# Fitting a Minibinder to a Bacterial Antitoxin

One leucine stands out on a helix near the C-terminus of our target, a bacterial antitoxin. It is an oily side chain in largely polar company, with lysines, an aspartate and a glutamine on the surrounding turns.

Target sequence: MVDVDLIKKKLVQLREYKKQINEFKNITLNQYTNDWKTQRTIERTLQIMVESCLDIANHIISDSSFRLPNNSADTFRILSENKILPNKLMNELIRMVQFRNFIVHNYERIDGSIVTNILKKKLIVFDKFSLQIIKYLKFK

The binder is a helical protein of 68 residues.

Starting sequence: MSKELKELAEKLFENFDVSEELKEFFLEKLSKAEDIDLVDEAYDFIEDAGGKDGDEEKVAKIVLEVIQ

Structure prediction before any mutation:
Amino acid sequence: MVDVDLIKKKLVQLREYKKQINEFKNITLNQYTNDWKTQRTIERTLQIMVESCLDIANHIISDSSFRLPNNSADTFRILSENKILPNKLMNELIRMVQFRNFIVHNYERIDGSIVTNILKKKLIVFDKFSLQIIKYLKFK
Amino acid sequence: MSKELKELAEKLFENFDVSEELKEFFLEKLSKAEDIDLVDEAYDFIEDAGGKDGDEEKVAKIVLEVIQ
Repeated sequence: MVDVDLIKKKLVQLREYKKQINEFKNITLNQYTNDWKTQRTIERTLQIMVESCLDIANHIISDSSFRLPNNSADTFRILSENKILPNKLMNELIRMVQFRNFIVHNYERIDGSIVTNILKKKLIVFDKFSLQIIKYLKFK
Repeated sequence: MSKELKELAEKLFENFDVSEELKEFFLEKLSKAEDIDLVDEAYDFIEDAGGKDGDEEKVAKIVLEVIQ
């Protein structure tokens, strides 16, 4: 049985991170590249946001007895297989996992244009995820 | 058309200034298709209407009102 209160708390936390990162929505590439403190803040906050989505998804998978995921990206495939996420959103979230994996490995500096593009155009993914989870919990 | 989709359309039309042509196309889309995803359609609507910064949050509030 899905723990609705726990998931709602995690969604509130995700919304708070979204508010914080949105302050950087219009950061220019030059601003991003020339300020290591801002780089780390943005990268870490985005990482935490992706991990929050994964954590929520894993709680749903475990409590609903869906198939076990093979990797982090597979958690979102499982939600899509079970009609919780539409395919387009699933693919966007998988791309966010790929971004998070690149940050975590830390072997090379990420291309700043990828980060500024995420901030400018892709933060809506987290809003869509939250709304799909809320919809699922309401109409389950 | 479901109650939730009807409410979504009404709230979107109340909150965004869009052409009658777009309203008609949106209502027809919602009335004829099975498998309509309420969240996707709300964001597609604002994209078609020429969304601005801040519209994403306004759409999210509308969707929450409909599904809660």

All structures and outcomes here are computed, and none has been checked by experiment. Each trial makes substitutions in the best binder so far, called the parent, and is judged against it.

## Trial 1

The starting design has no reliable placement on the target, so its contacts are unknown. What happens with Glu56Gln in helix 4 and Gln68Ile at the C-terminus?

Prediction: The variant ranks worse. Removing a charge and adding a hydrophobic tip leaves the placement uncertain, and the parent stays.

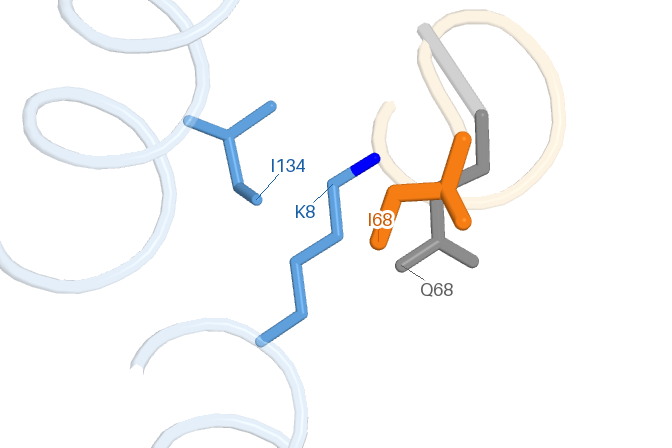
Gln68Ile, with the parent laid onto the variant's pose, shows the old side chain in gray, the new in orange, and target Lys8 and Ile134 in blue. These views use one predicted model apiece and draw its polar contacts as dashes; some don't hold up in repeat predictions, and the text doesn't count them.

## Trial 2

Glu4Leu makes a helix 1 position hydrophobic, while Leu38His makes a helix 3 position more polar. How does the pair fare?

Prediction: Predicted affinity decreases. Neither design docks convincingly, so no contact explains the difference.

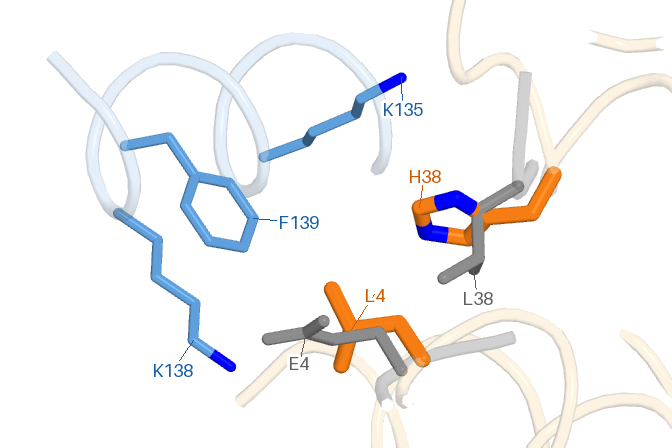
Glu4Leu and Leu38His appear with target Lys135, Lys138 and Phe139.

## Trial 3

Val39Ala shortens a side chain in helix 3, and Asp53Phe and Glu56Asn remove two acids from helix 4. What is the effect?

Prediction: The predicted effect is negative. The binder still lacks a defined position on the target.

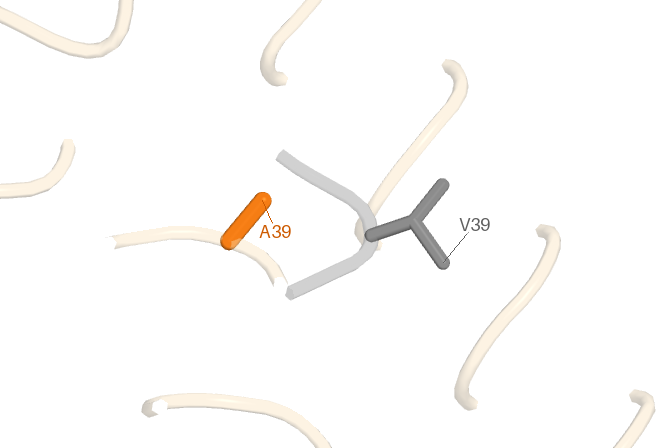
Val39Ala is shown with the parent laid onto the variant's pose and no target residue near enough to draw.

## Trial 4

What follows from a polar Val39Gln and a smaller Tyr43Val in helix 3, together with a bulkier Ala60Ile in helix 4?

Prediction: The set is computed to be unfavorable. Docking remains unresolved, and the three effects cannot be separated.

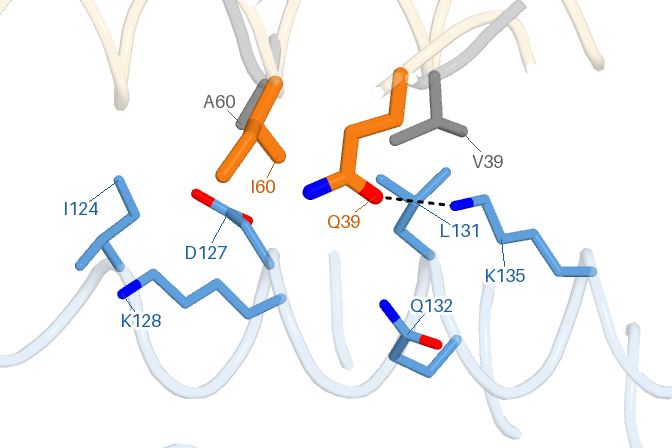
Val39Gln and Ala60Ile, with the parent laid onto the variant's pose, appear with target Ile124, Asp127, Lys128, Leu131, Gln132 and Lys135.

## Trial 5

In helix 3, Asp37Pro restricts the backbone and Tyr43Asn trades an aromatic ring for a small amide. Which way does the ranking move?

Prediction: This design ranks worse. Proline may disturb the helix, but there is no trustworthy complex in which to check that idea.

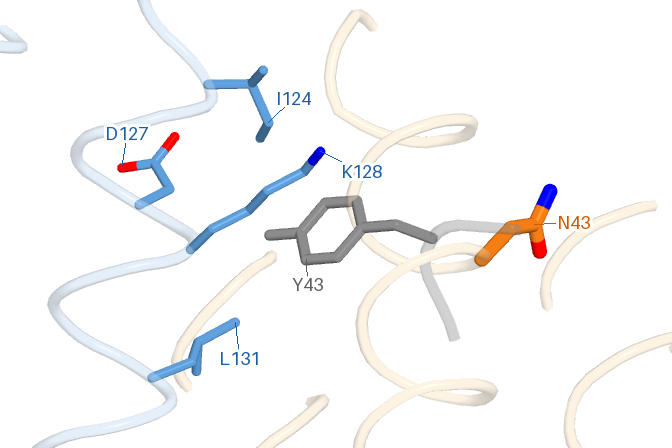
Tyr43Asn is drawn with target Ile124, Asp127, Lys128 and Leu131.

## Trial 6

Asp40Gln neutralizes an acid in helix 3, and Tyr43Leu puts an aliphatic side chain one turn along. What results?

Prediction: Predicted affinity decreases, and no dependable binding mode emerges to suggest why.

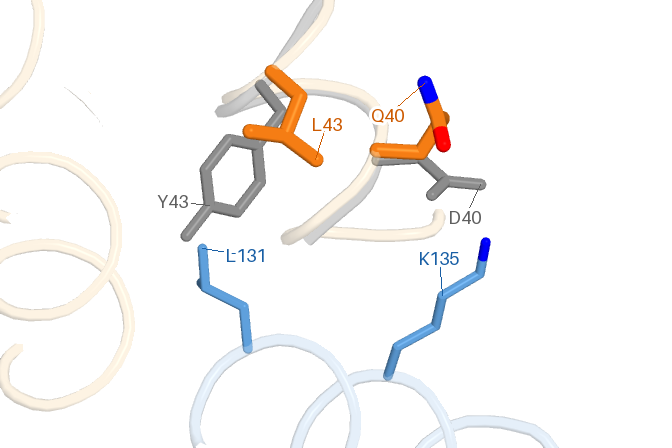
Tyr43Leu and Asp40Gln, with the parent laid onto the variant's pose, appear with target Leu131 and Lys135.

## Trial 7

Asp37Lys reverses a charge in helix 3, Leu38Ile reshapes its neighbor, and Ile67Met adds side-chain flexibility in helix 4. How do they compare with the parent?

Prediction: They are computed to be unfavorable, with the binder's position still in doubt.

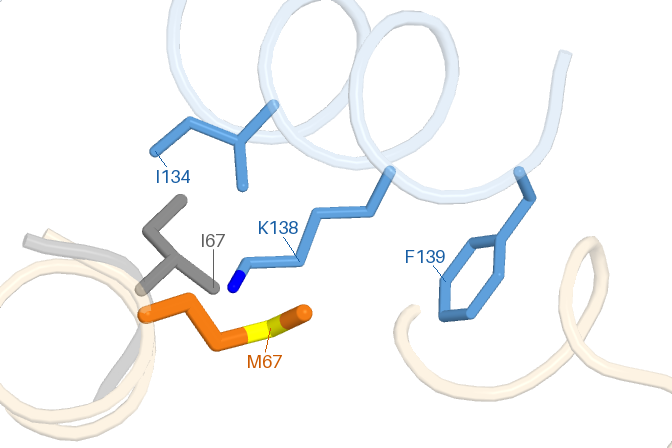
Ile67Met, with the parent laid onto the variant's pose, appears with target Ile134, Lys138 and Phe139.

## Trial 8

What if Asp37Thr and Val39Met in helix 3 accompany Val63Arg, which puts a charge at a hydrophobic position in helix 4?

Prediction: The predicted effect is negative. The complex is too uncertain to reveal a cause.

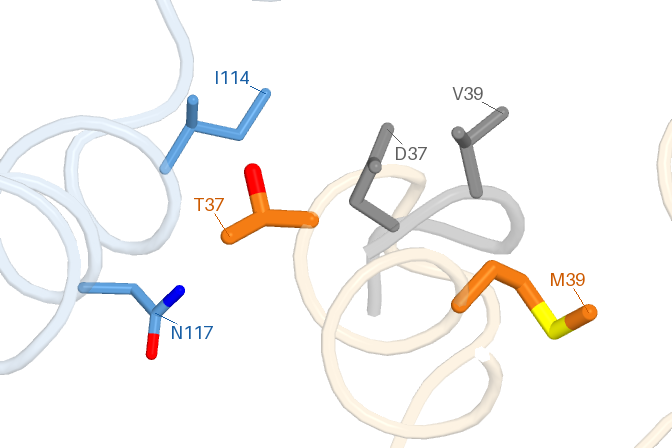
Val39Met and Asp37Thr, with the parent laid onto the variant's pose, appear with target Ile114 and Asn117.

## Trial 9

Asp37Trp and Val39Trp add large rings to helix 3, and Ala60Met lengthens a side chain in helix 4. What does the extra bulk do?

Prediction: The variant ranks worse. This added hydrophobic surface does not settle the binder onto a site.

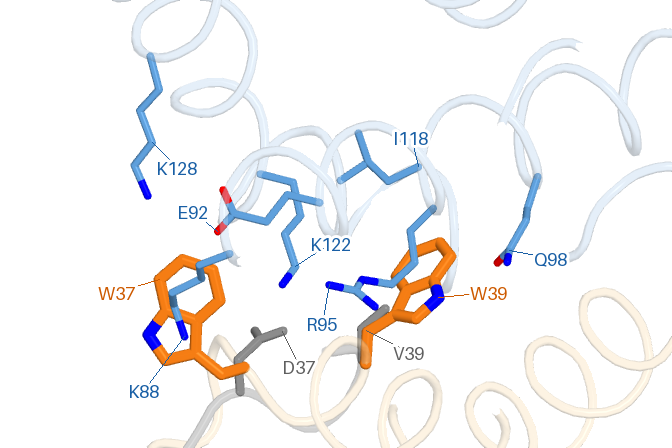
Val39Trp and Asp37Trp, with the parent laid onto the variant's pose, appear with target Lys88, Glu92, Arg95, Gln98, Ile118, Lys122 and Lys128.

## Trial 10

Asp37Ser in helix 3 and Gln68Arg at the C-terminus both make the binder less negative. How does it respond?

Prediction: Predicted affinity decreases, without interpretable contacts. The starting design is still the parent.

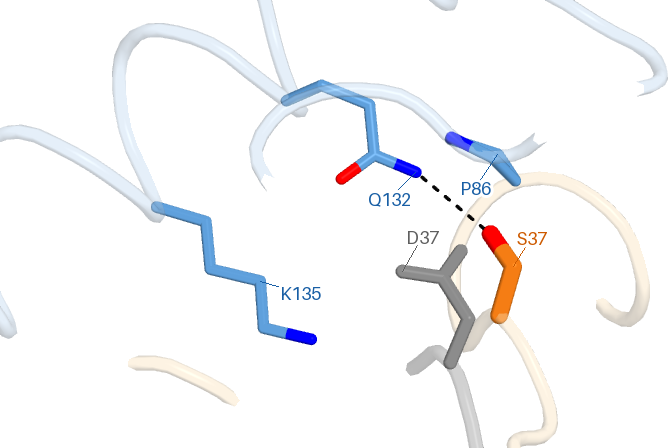
Asp37Ser is drawn with target Pro86, Gln132 and Lys135.

## Trial 11

Gly51Leu gives a side chain to the loop before helix 4, and Ala60Val enlarges one within that helix. What is the outcome?

Prediction: The design ranks far better and becomes the parent. It now adopts a well-defined pose, with Val60 resting against target Asp127 and Leu131, while Leu51 makes no persistent target contact.

Valine may fill space beside the target leucine, and replacing glycine may restrict the loop, but neither effect is isolated. Isoleucine and methionine at position 60 appeared in sets that ranked worse, so hydrophobicity there is no guarantee.

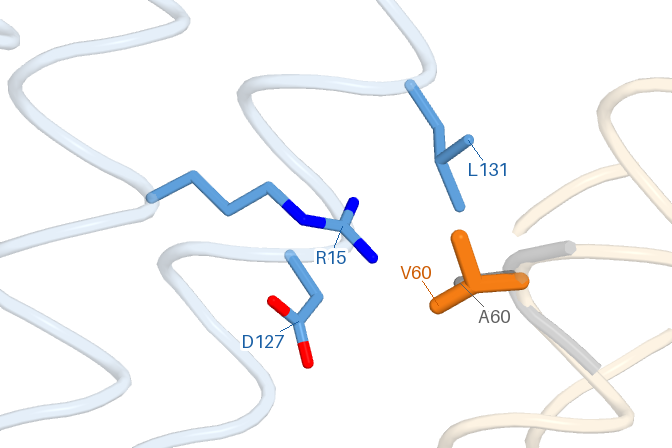
Ala60Val is drawn with target Arg15, Asp127 and Leu131.

## Trial 12

In helix 3, binder Asp40 forms a salt bridge with target Lys128, close to the like charge of target Glu92. In helix 4, Ile67 lies against target Ile134 and Lys135. What do Asp40Gln and Ile67Thr do?

Prediction: The predicted effect is strongly negative, and the parent is kept. The defined pose disappears. Glutamine cannot form an ion pair and threonine offers less nonpolar surface, so either loss could be responsible.

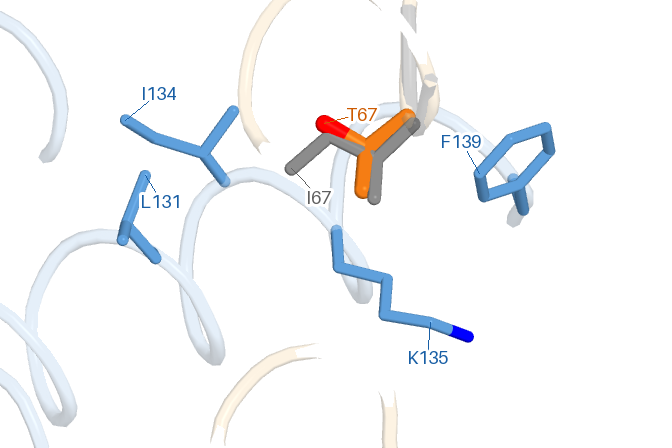
Ile67Thr, with the variant laid onto the parent's pose, appears with target Leu131, Ile134, Lys135 and Phe139.

## Trial 13

Binder Asp48 in helix 3 has no lasting target contact, while Val60 touches target Asp127 and Leu131. How do Asp48Glu and Val60Lys fare?

Prediction: Predicted affinity increases, and both are carried forward. Lys60 retains the packing against both target residues and adds a salt bridge to Asp127. Binder Tyr43 now reaches target Leu131, and Glu48 stays out of steady contact.

Lysine plausibly suits this spot because its hydrocarbon stem can cover the leucine while its charged tip meets the acid. A contribution from Glu48 cannot be excluded.

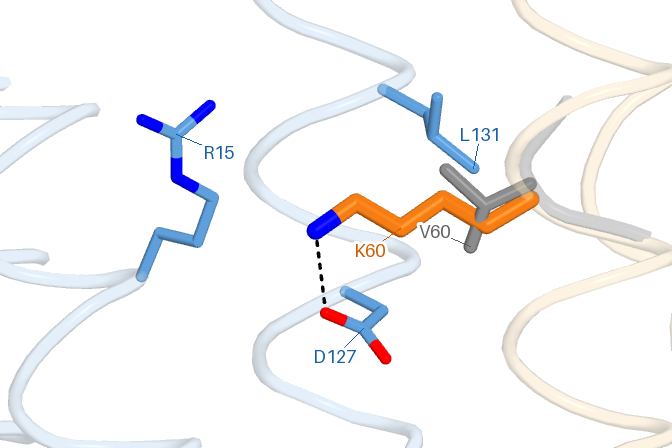
Val60Lys is drawn with target Arg15, Asp127 and Leu131.

## Trial 14

Binder Ile36 in helix 3 nestles against target Lys83, Leu85 and Pro86, with a backbone hydrogen bond to target Gln132. In helix 4, Glu57 sits near the like-charged target Asp127, and Leu64 touches target Leu131 and Ile134. What comes of Ile36Met, Glu57Ala and Leu64Ile?

Prediction: The variant ranks far worse and is set aside. Met36 keeps the hydrogen bond and target Lys83 but loses Leu85 and Pro86. Ile64 holds only target Leu131, and Ala57 has no stable contact. Binder Glu56 also parts from target Ile124, and binder Gln68 from target Ile134.

Side-chain shape probably matters here, since both hydrophobic replacements pack less extensively. Any relief from removing the repulsion at position 57 appears to be outweighed.

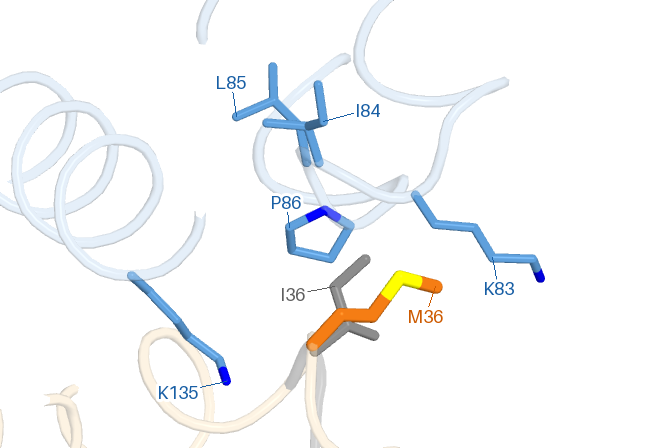
Ile36Met is drawn with target Lys83, Ile84, Leu85, Pro86 and Lys135.

## Trial 15

In helix 3, binder Val39 fits among target Lys128, Leu131 and Gln132, and neighboring Asp40 pairs with that same lysine. What is the effect of Val39Met with Asp40Ala?

Prediction: Predicted affinity decreases sharply, so the parent stands. The binder no longer docks reliably. Methionine may be too long for valine's niche, and alanine cannot supply the salt bridge.

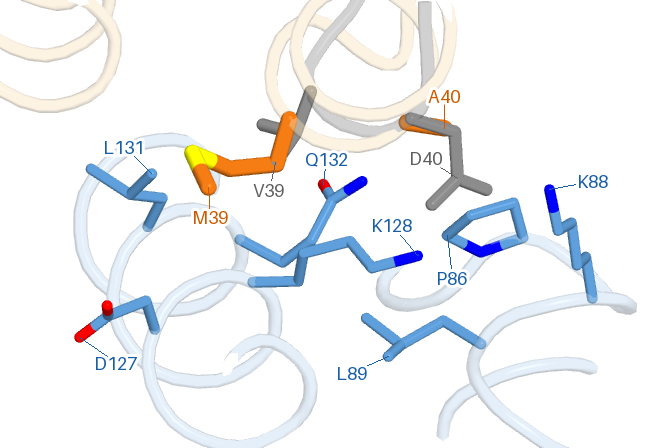
Val39Met and Asp40Ala, with the variant laid onto the parent's pose, appear with target Pro86, Lys88, Leu89, Asp127, Lys128, Leu131 and Gln132.

## Trial 16

Binder Asp35 in helix 3 forms a salt bridge with target Lys135, and Ile36 covers target Lys83, Leu85 and Pro86. Binder Ile67 meets target Leu131, Ile134 and Lys135. Where do Asp35Leu, Ile36Leu and Ile67Phe leave the design?

Prediction: It ranks about the same, and the parent is retained. Leu36 reproduces isoleucine's contacts. Leu35 gives up the salt bridge for packing against target Phe139, while Phe67 keeps target Leu131 and Lys135 and exchanges Ile134 for Phe139. Binder Glu4 also reaches target Phe139, but binder Gln68 loses target Ile134. The gains may roughly cancel the losses.

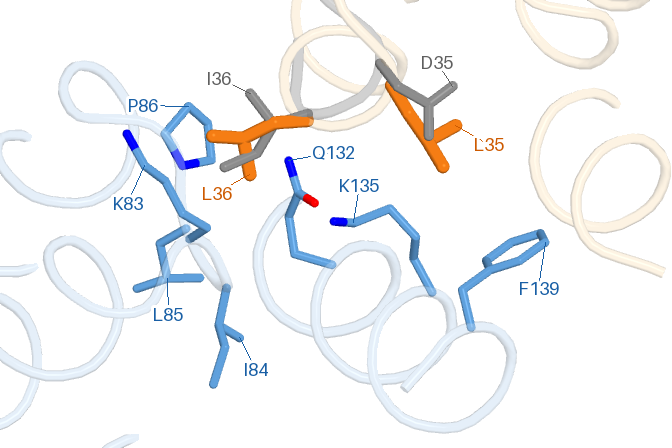
Ile36Leu and Asp35Leu appear with target Lys83, Ile84, Leu85, Pro86, Gln132, Lys135 and Phe139.

## Trial 17

Binder Val18 lies in a loop with no regular target contact. In helix 3, Ile36 rests on target Lys83, Leu85 and Pro86, and Asp37 just grazes that proline. What do Val18Ile, Ile36Leu and Asp37Glu produce?

Prediction: The set is computed to be favorable and gives a new parent. Leu36 keeps the same packing and the backbone hydrogen bond to target Gln132, Glu37 still only brushes the proline, and Ile18 gains no steady contact. Elsewhere, binder Tyr43 adds contact with target Asp127. These small differences do not clearly explain the gain.

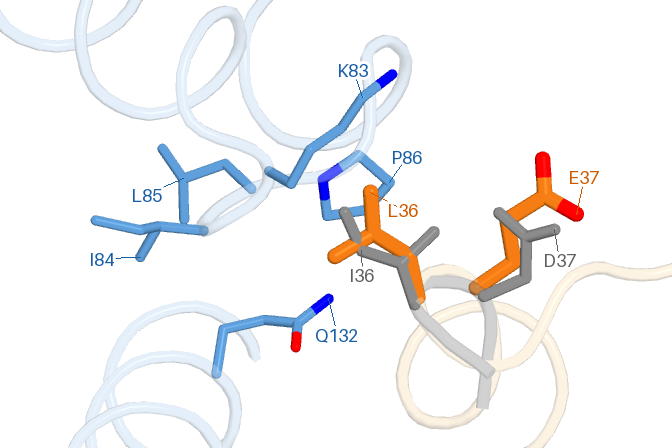
Ile36Leu and Asp37Glu appear with target Lys83, Ile84, Leu85, Pro86 and Gln132.

## Trial 18

Binder Asp40 pairs with target Lys128, and Ile67 contacts target Leu131, Ile134 and Lys135. The binder's terminal Gln68 touches target Ile134 and makes a backbone hydrogen bond to target Lys138. How do Asp40Ile, Ile67Ala and Gln68Asn fare?

Prediction: The variant ranks far worse and is dropped. Its placement becomes uncertain, plausibly because it loses an ion pair in helix 3 and packing at the end of helix 4 together.

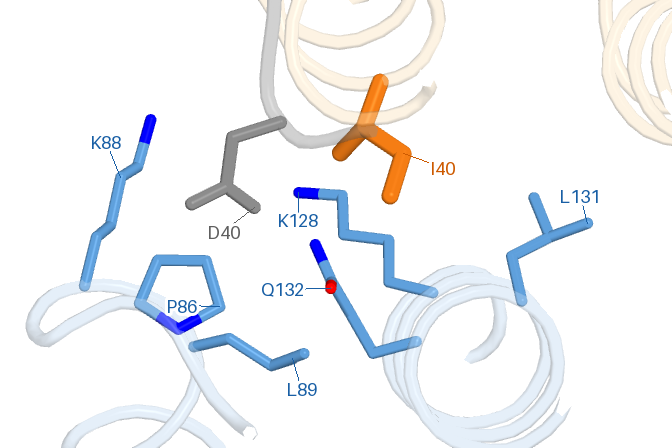
Asp40Ile is drawn with target Pro86, Lys88, Leu89, Lys128, Leu131 and Gln132.

## The resulting design

The best design comes from trial 17 and ranks far better than the start, with a confidently predicted interface. It carries Val18Ile, Ile36Leu, Asp37Glu, Asp48Glu, Gly51Leu and Ala60Lys, the last by way of valine.

Final sequence: MSKELKELAEKLFENFDISEELKEFFLEKLSKAEDLELVDEAYDFIEEAGLKDGDEEKVKKIVLEVIQ

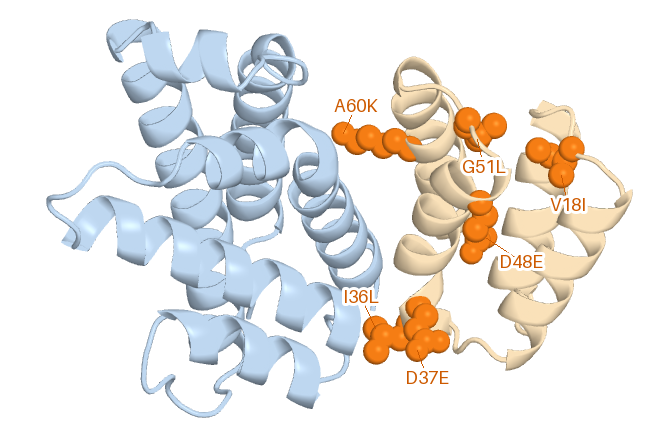
The whole final complex shows the target in pale blue and the binder in pale orange, with side chains that differ from the start as orange spheres.

## What this target wants

The predictions favor a binder whose helices 3 and 4 surround target Leu131, using Val39, Tyr43, Lys60, Val63, Leu64 and Ile67. They favor keeping a compact valine at 39, tyrosine at 43, leucine at 64 and a large hydrophobic side chain at 67. Position 36 takes leucine or isoleucine against the target loop at Lys83, Leu85 and Pro86. At 60, lysine offers both packing and a charge to match target Asp127.

Around this center, the modelled interface pairs binder acids with target lysines: Asp35 with Lys135, Asp40 with Lys128, and Asp44 with Lys88. Binder Gln68 adds packing and a backbone hydrogen bond at the edge. Leu51 is worth retaining too, since it arrived with the defined pose.

The predictions argue against replacing binder Asp40, as every such variant of a docked parent loses its pose. They also disfavor sets containing a small residue at 67, methionine at 36 or 39, or isoleucine at 64. Because every trial combines substitutions, each single-position preference remains an inference.